User: The target is an EfeO-type cupredoxin-like domain-containing protein from Actinophytocola sp.

Target sequence: MAGCGAESTNTPGTTSDASSSPTGETDAASAAAVSFTVEGGERVSGPEQIDVAVGETVAIEVTSDTADEVHVHGYNKTVALPPGEPATLEFDAAIAGVWEIELHDSGALLTELRVTP

Starting antibody Fv, with heavy (HC) and light (LC) chains each numbered sequentially: VH: DVQLQESGPSLVKPSQTLSLTCSVTGDSITSARWSWIRKFPGNRLEYMGYVESDGSAYYNPSLKSRISITRDTSKNQYYLDLNSVTTEDTATYYCANYSLSYWGQGTLVTVSA VL: DIVLTQSPATLSVTPGNSVSLSCRASQSVLEELHWYQQKSHESPRLLIKFADTLMSGIPSRFSGSGSGTDFTLSINSVETEDFGMYFCQQYLVLPWTFGGGTKLEIK

Backbone model:
């Protein structure tokens, strides 16, 4: 069961929305852990978006009650989620744009990654 | 095991609305996003759009004023409505999950007078 | 929309020979490129995700390669059950788009 896809926002190099942090008052800092809890294939805790500048490091930790896979669109970074075990993924946000971070097997959206130039 | 099954009319007249149902079994539709795709004669595939459990939807801009994708979580079904059809809408219609890794069997809809 | 061009349109092959199918994108899709097989009277079947990752249950004679704009699906030692249509699909930018397909048929 492989869930691959973009919701409305996988757009390389776009800055089309005026997202100078209207909902996320803090950008994710380099090395700052952003944590998510997933139950039944749905995010039950964790932010709806992550805002970073190009070149910053993104670190996320995800705990899911069922097996799944995190997939970062555009970056093609993945980490397996064993049931009940925290998993971490770290990568450099080198590509500007708005990218989905999805739960690949279930097909759900985990969060959006907004990378500003 | 997730299974998807399309249902609806196989023949629709021009200018009418094509309405299809996708029944999902083996999972709740609230746990994912769900797609419609069609395949024209001549093997051209077109992604039509998706719906989320909260009713939010994405539509291919090529169809935007004619398409509606909705769902009924109590029936575990989601729906395609395509308005004002012409013979160019004759195609096999598939439902699928968001990642397009599970597909229904497809249903041929012919638009003819 | 990102246009995917598949070539050749039809590929005739004797079982046991190997083939390569091409998919070219009008702009970079990075590695977000999937391959599907569709046999007569069946639904599309996902073979390869993300350019090169073979789906569970797909025979190892299938493989994918490429990035950016040029992608290849390879079938080593074609078997009779492999005949049918093959489509590429980009998974980077909505709307998802598909190539026009390559028909693999017996020579």
């Amino acid at each position: 069961m492989a869930g691959c896809g973009a919701e409305s926002t996988n757009t390389p190099g776009t800055t089309s929305d005026a997202s100078s942090s209207p909902t996320g008052e803090t950008d994710a800092a380099s090395a700052a852990a952003v944590s998510f809890t997933v139950e039944g294939g749905e995010r039950v805790s964790g932010p709806e978006q992550i805002d970073v500048a190009v070149g910053e490091t993104v670190a996320i930790e995800v705990t899911s009650d069922t097996a799944d896979e995190v997939h970062v669109h555009g970056y093609n970074k993945t980490v397996a989620l064993p049931p009940g075990e925290p998993a971490t993924l770290e990568f450099d946000a080198a590509i500007a744009g708005v990218w989905e971070i999805e739960l690949h097997d279930s097909g759900a959206l985990l969060t959006e990654l907004r990378v500003t130039p | 095991d997730v299974q998807l099954q399309e249902s609806g009319p196989s023949l629709v007249k021009p200018s009418q609305t094509l309405s299809l149902t996708c029944s999902v079994t083996g999972d709740s539709i609230t746990s994912a996003r769900w797609s419609w795709i069609r395949k024209f004669p001549g093997n051209r595939l077109e992604y039509m759009g998706y719906v989320e459990s909260d009713g939010s939807a994405y539509y291919n801009p090529s169809l935007k004023s004619r398409i509606s994708i909705t769902r009924d979580t109590s029936k575990n079904q989601y729906y395609l409505d395509l308005n004002s059809v012409t013979t160019e809408d004759t195609a096999t219609y598939y439902c699928a999950n968001y990642s397009l890794s599970y597909w229904g069997q497809g249903t041929l809809v012919t638009v003819s007078a | 929309d990102i246009v995917l061009t598949q070539s050749p349109a039809t590929l005739s092959v004797t079982p046991g020979n190997s083939v390569s199918l091409s998919c070219r994108a009008s702009q970079s899709v990075l590695e977000e490129l999937h391959w599907y097989q569709q046999k007569s009277h069946e639904s599309p079947r996902l073979l390869i995700k993300f350019a090169d990752t073979l789906m569970s249950g797909i025979p190892s004679r299938f493989s994918g390669s490429g990035s950016g704009t040029d992608f290849t699906l390879s079938i080593n030692s074609v078997e009779t059950e492999d005949f049918g249509m093959y489509f590429c699909q980009q998974y980077l930018v909505l709307p998802w788009t598909f190539g026009g397909g390559t028909k693999l048929e017996i020579k």

Model: All structures and binding effects here are predictions from computer-modelled interfaces, not measurements.

User: What does HC Y50->E do?

Model: This CDR-H2 tyrosine only grazes target A6. The swap is expected to hurt. The variant cannot be placed reliably, though another carboxylate may be unwelcome against an acidic target.

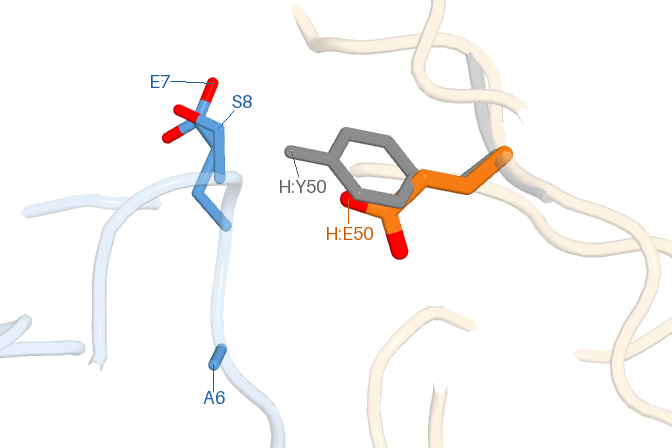
HC Y50->E overlaid on the reference pose, with the old side chain gray, the new one orange, and target A6, E7 and S8 blue. Each close-up shows one of several predicted models, with close polar atoms joined by dashes; a bond that most other predictions lack is treated as absent in the text.

User: And LC L94->D?

Model: LC L94, in CDR-L3, also brushes target A6. Aspartate is expected to reduce affinity. No dependable binding geometry emerges; repulsion from target E7 is one possibility.

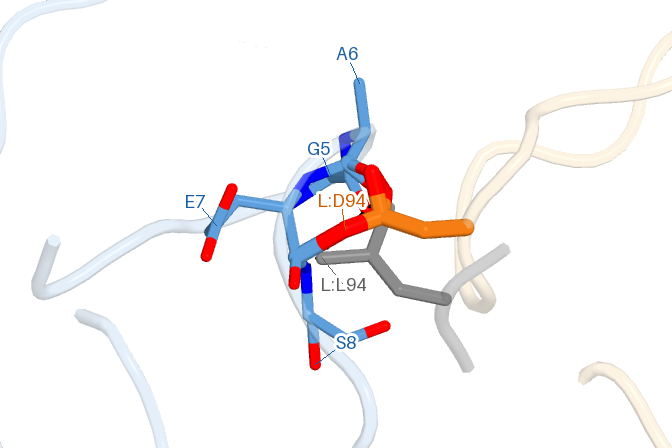
LC L94->D beside target G5, A6, E7 and S8.

User: What about its neighbour, LC V93->F?

Model: The valine rests against target P12. Phenylalanine is expected to enhance affinity, and this variant replaces the starting design as the reference. The ring reaches both target N10 and P12, probably covering that loop better. The LC L92 backbone also gains a hydrogen bond to target N10, and LC E32 gains one to target H73.

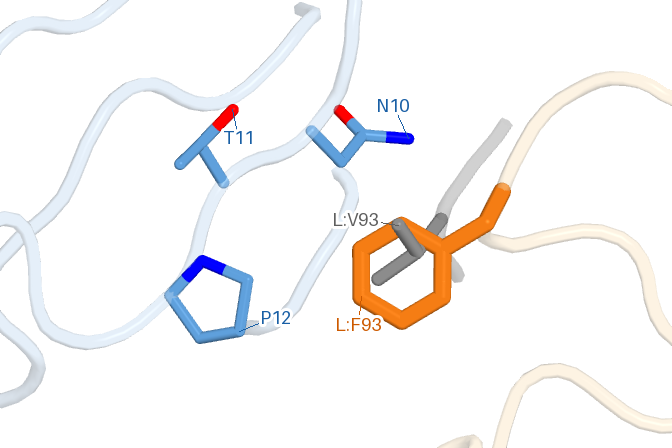
LC V93->F with target N10, T11 and P12.

User: How does LC Y91->N fare?

Model: This CDR-L3 tyrosine lies against target H73, E102 and H104 and hydrogen-bonds to E102. The swap is expected to hurt badly. Its new contacts are uncertain, but asparagine is probably too short to span those residues.

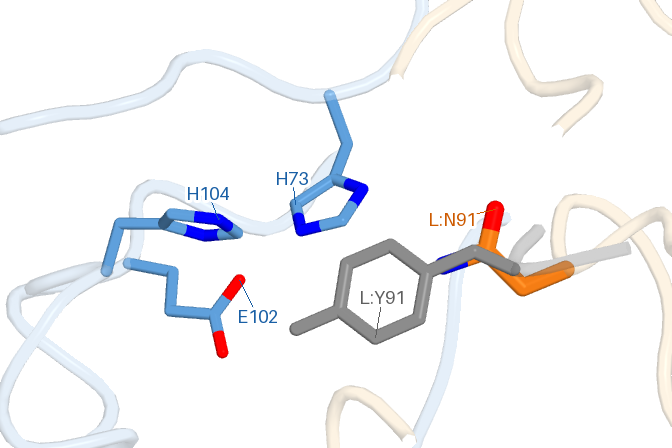
LC Y91->N with target H73, E102 and H104.

User: What happens with HC S31->N + LC K49->V?

Model: HC S31, in CDR-H1, hydrogen-bonds to the target G40 backbone and touches G41, while framework residue LC K49 forms a salt bridge with target E69. Together the swaps are expected to reduce affinity sharply, and no trustworthy pose results. Valine cannot keep the salt bridge, although either swap could contribute.

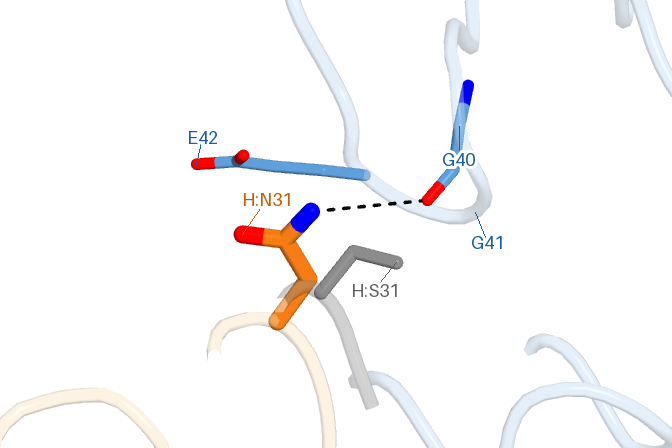
HC S31->N near target G40, G41 and E42.

User: And HC Y98->N + LC F93->Q?

Model: HC Y98, in CDR-H3, contacts target G107, and LC F93 covers target N10 and P12. This pair is expected to hurt considerably. The binding mode is unresolved; losing two aromatic surfaces may be the cause, but their shares cannot be separated.

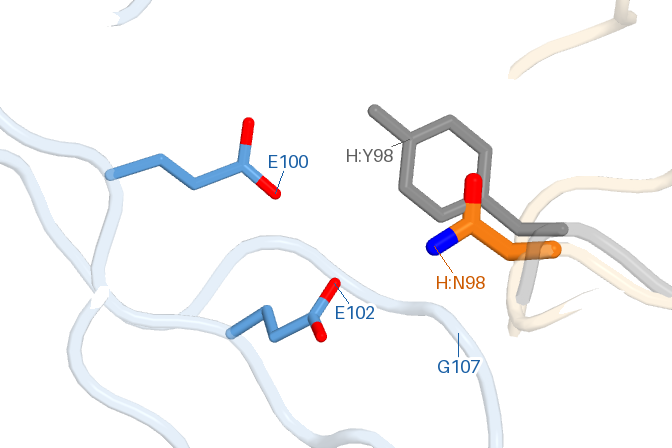
HC Y98->N overlaid on the reference pose, with target E100, E102 and G107.

User: What does LC E32->S change?

Model: This CDR-L1 glutamate sits against target H73, hydrogen-bonding to it and to the G74 backbone. Serine is expected to reduce affinity greatly. The modelling settles on no clear arrangement, but such a short side chain probably cannot reach both partners.

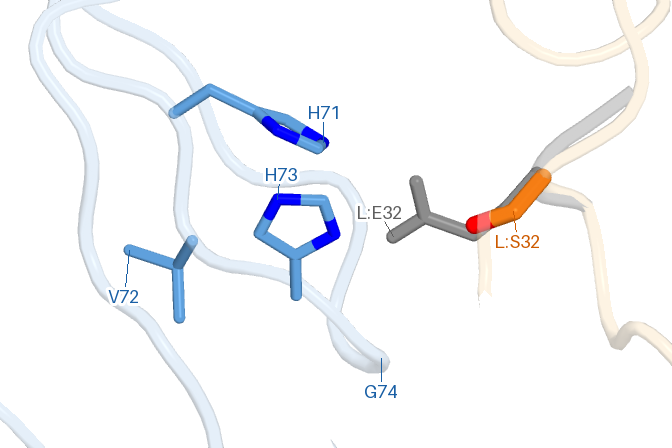
LC E32->S overlaid on the reference pose, with target H71, V72, H73 and G74.

User: How about LC L92->W?

Model: This CDR-L3 leucine touches target N10 and hydrogen-bonds to it through its own backbone. Tryptophan is expected to hurt. Without a reliable structure, crowding by the large indole is only a guess.

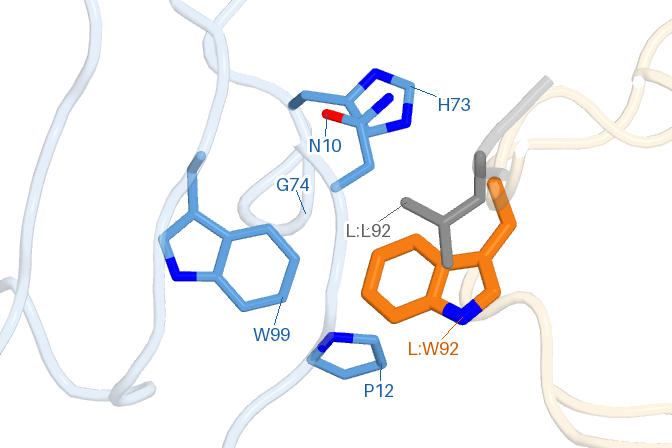
LC L92->W among target N10, P12, H73, G74 and W99.

User: And LC L30->V?

Model: LC L30, in CDR-L1, leans on target G74. Valine is expected to enhance affinity substantially, so it joins LC F93 in the reference. It only skims target G74 and N76, but LC E32 now contacts target H71 and N76, and HC S56 meets target G5. The smaller side chain may let its neighbours settle closer.

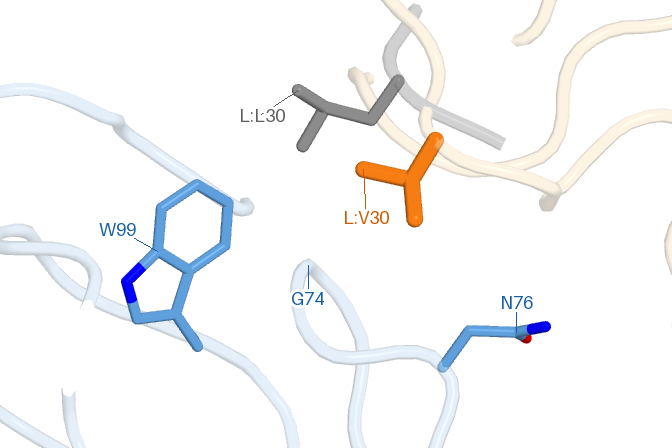
LC L30->V with target G74, N76 and W99.

User: What comes of HC N97->F?

Model: This CDR-H3 asparagine has marginal contact with target D105. The swap is expected to hurt severely, leaving the complex poorly defined. So slight a contact does not explain this; the bulky ring might distort the antibody loop.

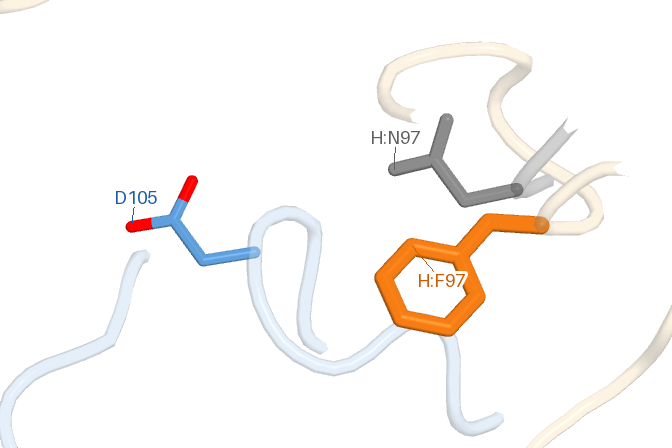
HC N97->F beside target D105.

User: What about LC L92->T?

Model: In the current reference, the leucine touches target N10, H73 and W99 and keeps its backbone bond to N10. Threonine is expected to leave affinity about the same, so the reference stands. It merely grazes target H73, G74 and W99, but new hydrogen bonds from LC E32 to target H71 and the N76 backbone may compensate.

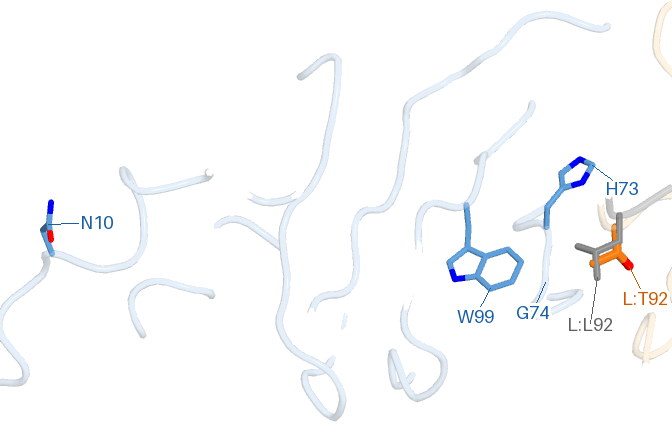
LC L92->T with target N10, H73, G74 and W99.

User: And LC Y91->K?

Model: The tyrosine now contacts target H71, H73, E102 and H104, with hydrogen bonds to E102 and, through its backbone, H73. Lysine is expected to reduce affinity steeply and gives no credible pose. Although it could pair with target E102, it fares like asparagine, suggesting that this site favors the ring and its hydroxyl.

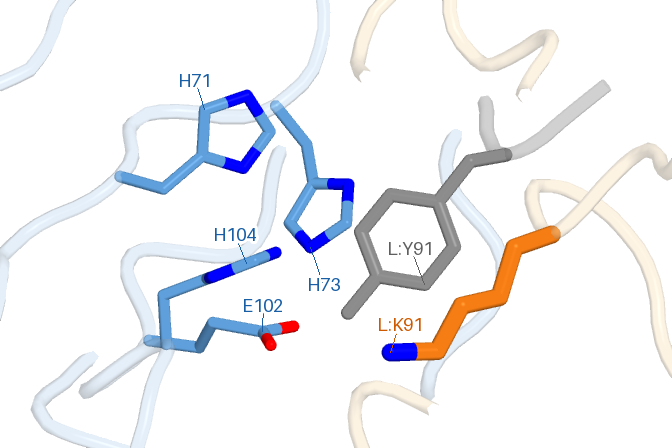
LC Y91->K with target H71, H73, E102 and H104.

User: How does LC L92->F + LC L94->N compare?

Model: LC L92 sits against target N10, H73 and W99, while LC L94 brushes target S8. The combination is expected to hurt a great deal. Phenylalanine contacts target P12, G74 and W99 without the bond to N10, and asparagine finds no lasting partner. An aromatic at LC 92 may fit poorly, as tryptophan suggests, but neither swap is isolated here.

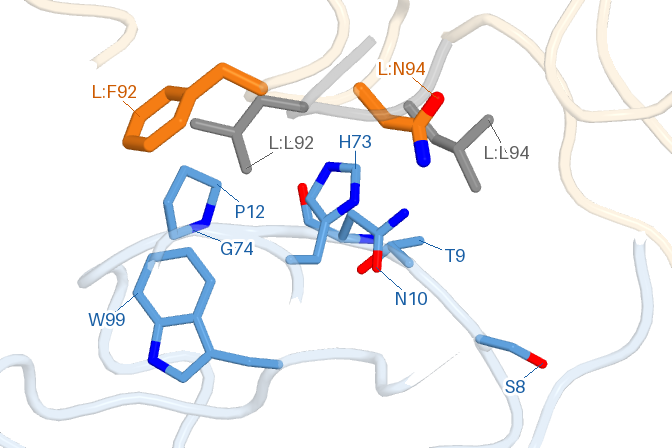
LC L92->F + LC L94->N with target S8, N10, P12, H73, G74 and W99.

User: What does LC K49->G do?

Model: The lysine pairs with target E69. Glycine is expected to reduce affinity markedly. It makes no stable contact, and HC R33 also loses its salt bridge to target E102 and its backbone bond to target G107. The E69 pairing probably helps orient the whole antibody, consistent with the earlier variant containing LC V49.

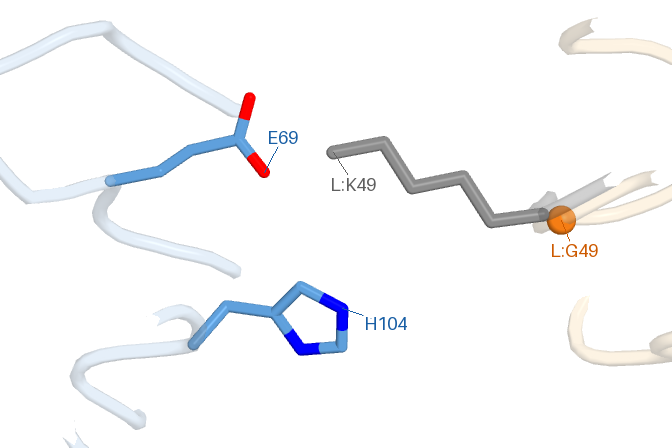
LC K49->G with target E69 and H104.

User: And HC Y58->F?

Model: This CDR-H2 tyrosine rests on target A6. Removing its hydroxyl is expected to make little difference, and the reference is kept. Contact with target A6 fades, as does that of HC S56 with target G5, suggesting that these contacts contribute little.

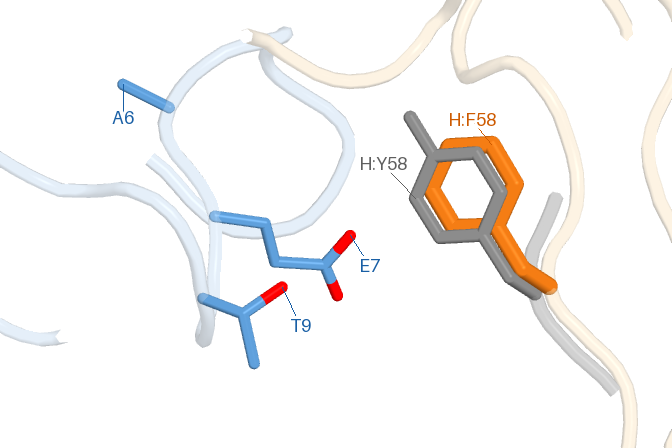
HC Y58->F near target A6, E7 and T9.

User: What about LC W96->F?

Model: This CDR-L3 tryptophan just reaches target H73. The swap is expected neither to help nor to hurt, so tryptophan stays. Phenylalanine has no persistent target contact, but there is probably little to lose here.

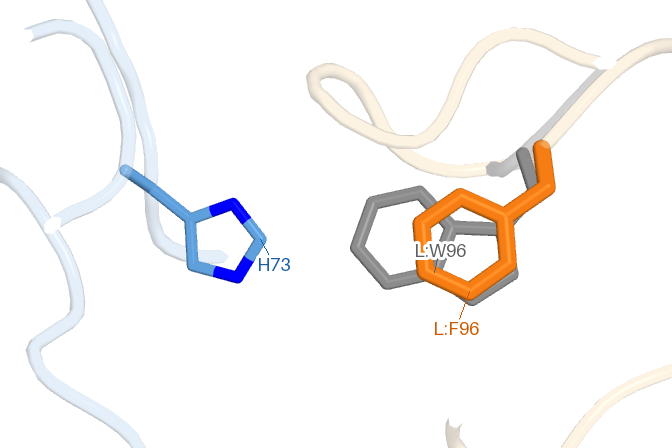
LC W96->F beside target H73.

User: How does HC S31->K + LC F50->E fare?

Model: HC S31 now lightly touches target G40, G41 and A108, while LC F50, in CDR-L2, lies against target H71 and H104. These swaps are expected to hurt heavily, and the variant's placement is uncertain. Losing the ring against the histidines is a plausible cause, as is adding negative charge near target E69, but the lysine may also matter.

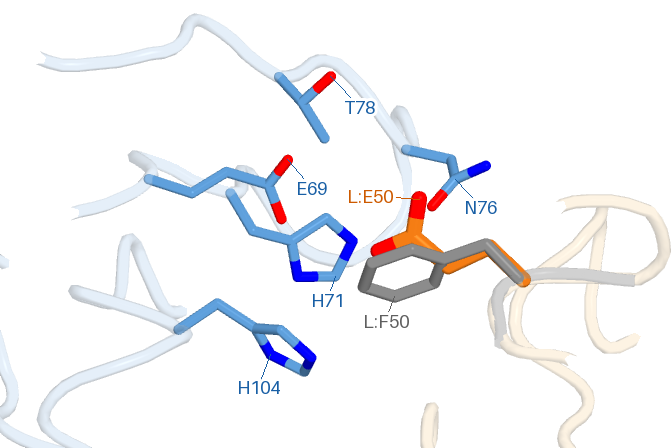
LC F50->E overlaid on the reference pose, with target E69, H71, N76 and H104.

User: And HC S28->T + LC L94->H?

Model: HC S28, in CDR-H1, has no regular target partner, and LC L94 grazes target S8. This pair is expected to help and becomes the reference. Threonine likewise makes no lasting contact, while histidine just brushes target E7. Histidine may suit that acidic neighbour better than aspartate does, but the contacts do not explain the gain or show which swap supplies it.

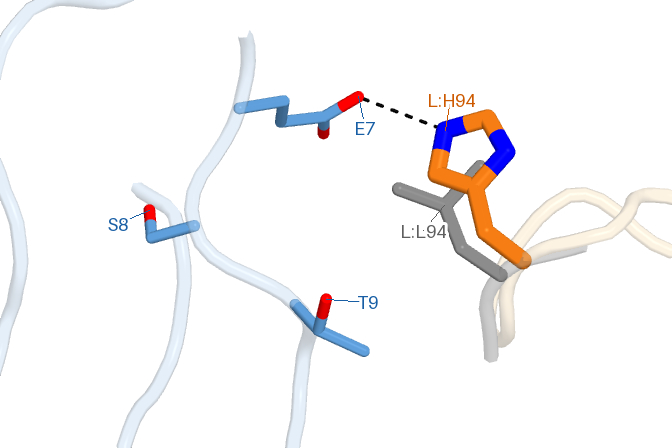
LC L94->H with target E7, S8 and T9.

User: Which design comes out best overall?

Model: The one carrying HC S28->T + LC L30->V + LC V93->F + LC L94->H. Its interface is confidently modelled, and the swaps together are expected to enhance affinity greatly over the start.

Final sequence: VH: DVQLQESGPSLVKPSQTLSLTCSVTGDTITSARWSWIRKFPGNRLEYMGYVESDGSAYYNPSLKSRISITRDTSKNQYYLDLNSVTTEDTATYYCANYSLSYWGQGTLVTVSA VL: DIVLTQSPATLSVTPGNSVSLSCRASQSVVEELHWYQQKSHESPRLLIKFADTLMSGIPSRFSGSGSGTDFTLSINSVETEDFGMYFCQQYLFHPWTFGGGTKLEIK

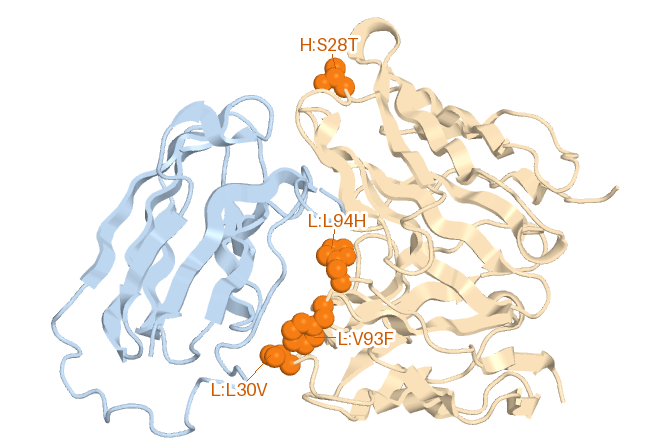
The whole final complex, with the target pale blue, the binder pale orange and side chains that differ from the start as orange spheres.

User: What does this target want from a binder?

Model: The predictions favor a light chain that grips the target's patch of histidines and glutamates: tyrosine at LC 91 against H73, E102 and H104, glutamate at LC 32 bonding to H73 and G74, and lysine at LC 49 pairing with E69. They also favor compact valine at LC 30 and phenylalanine at LC 93, the latter over target N10 and P12.

LC F50 against target H71 and H104, and HC R33 paired with target E100, look worth keeping, though the first is swapped only in a pair and the second never. HC T28 and LC H94 are supported only together.

The predictions disfavor shortening LC 32 or LC 49, removing the LC 91 ring, placing aromatics at LC 92 or HC 97, and adding acids at HC 50 or LC 94.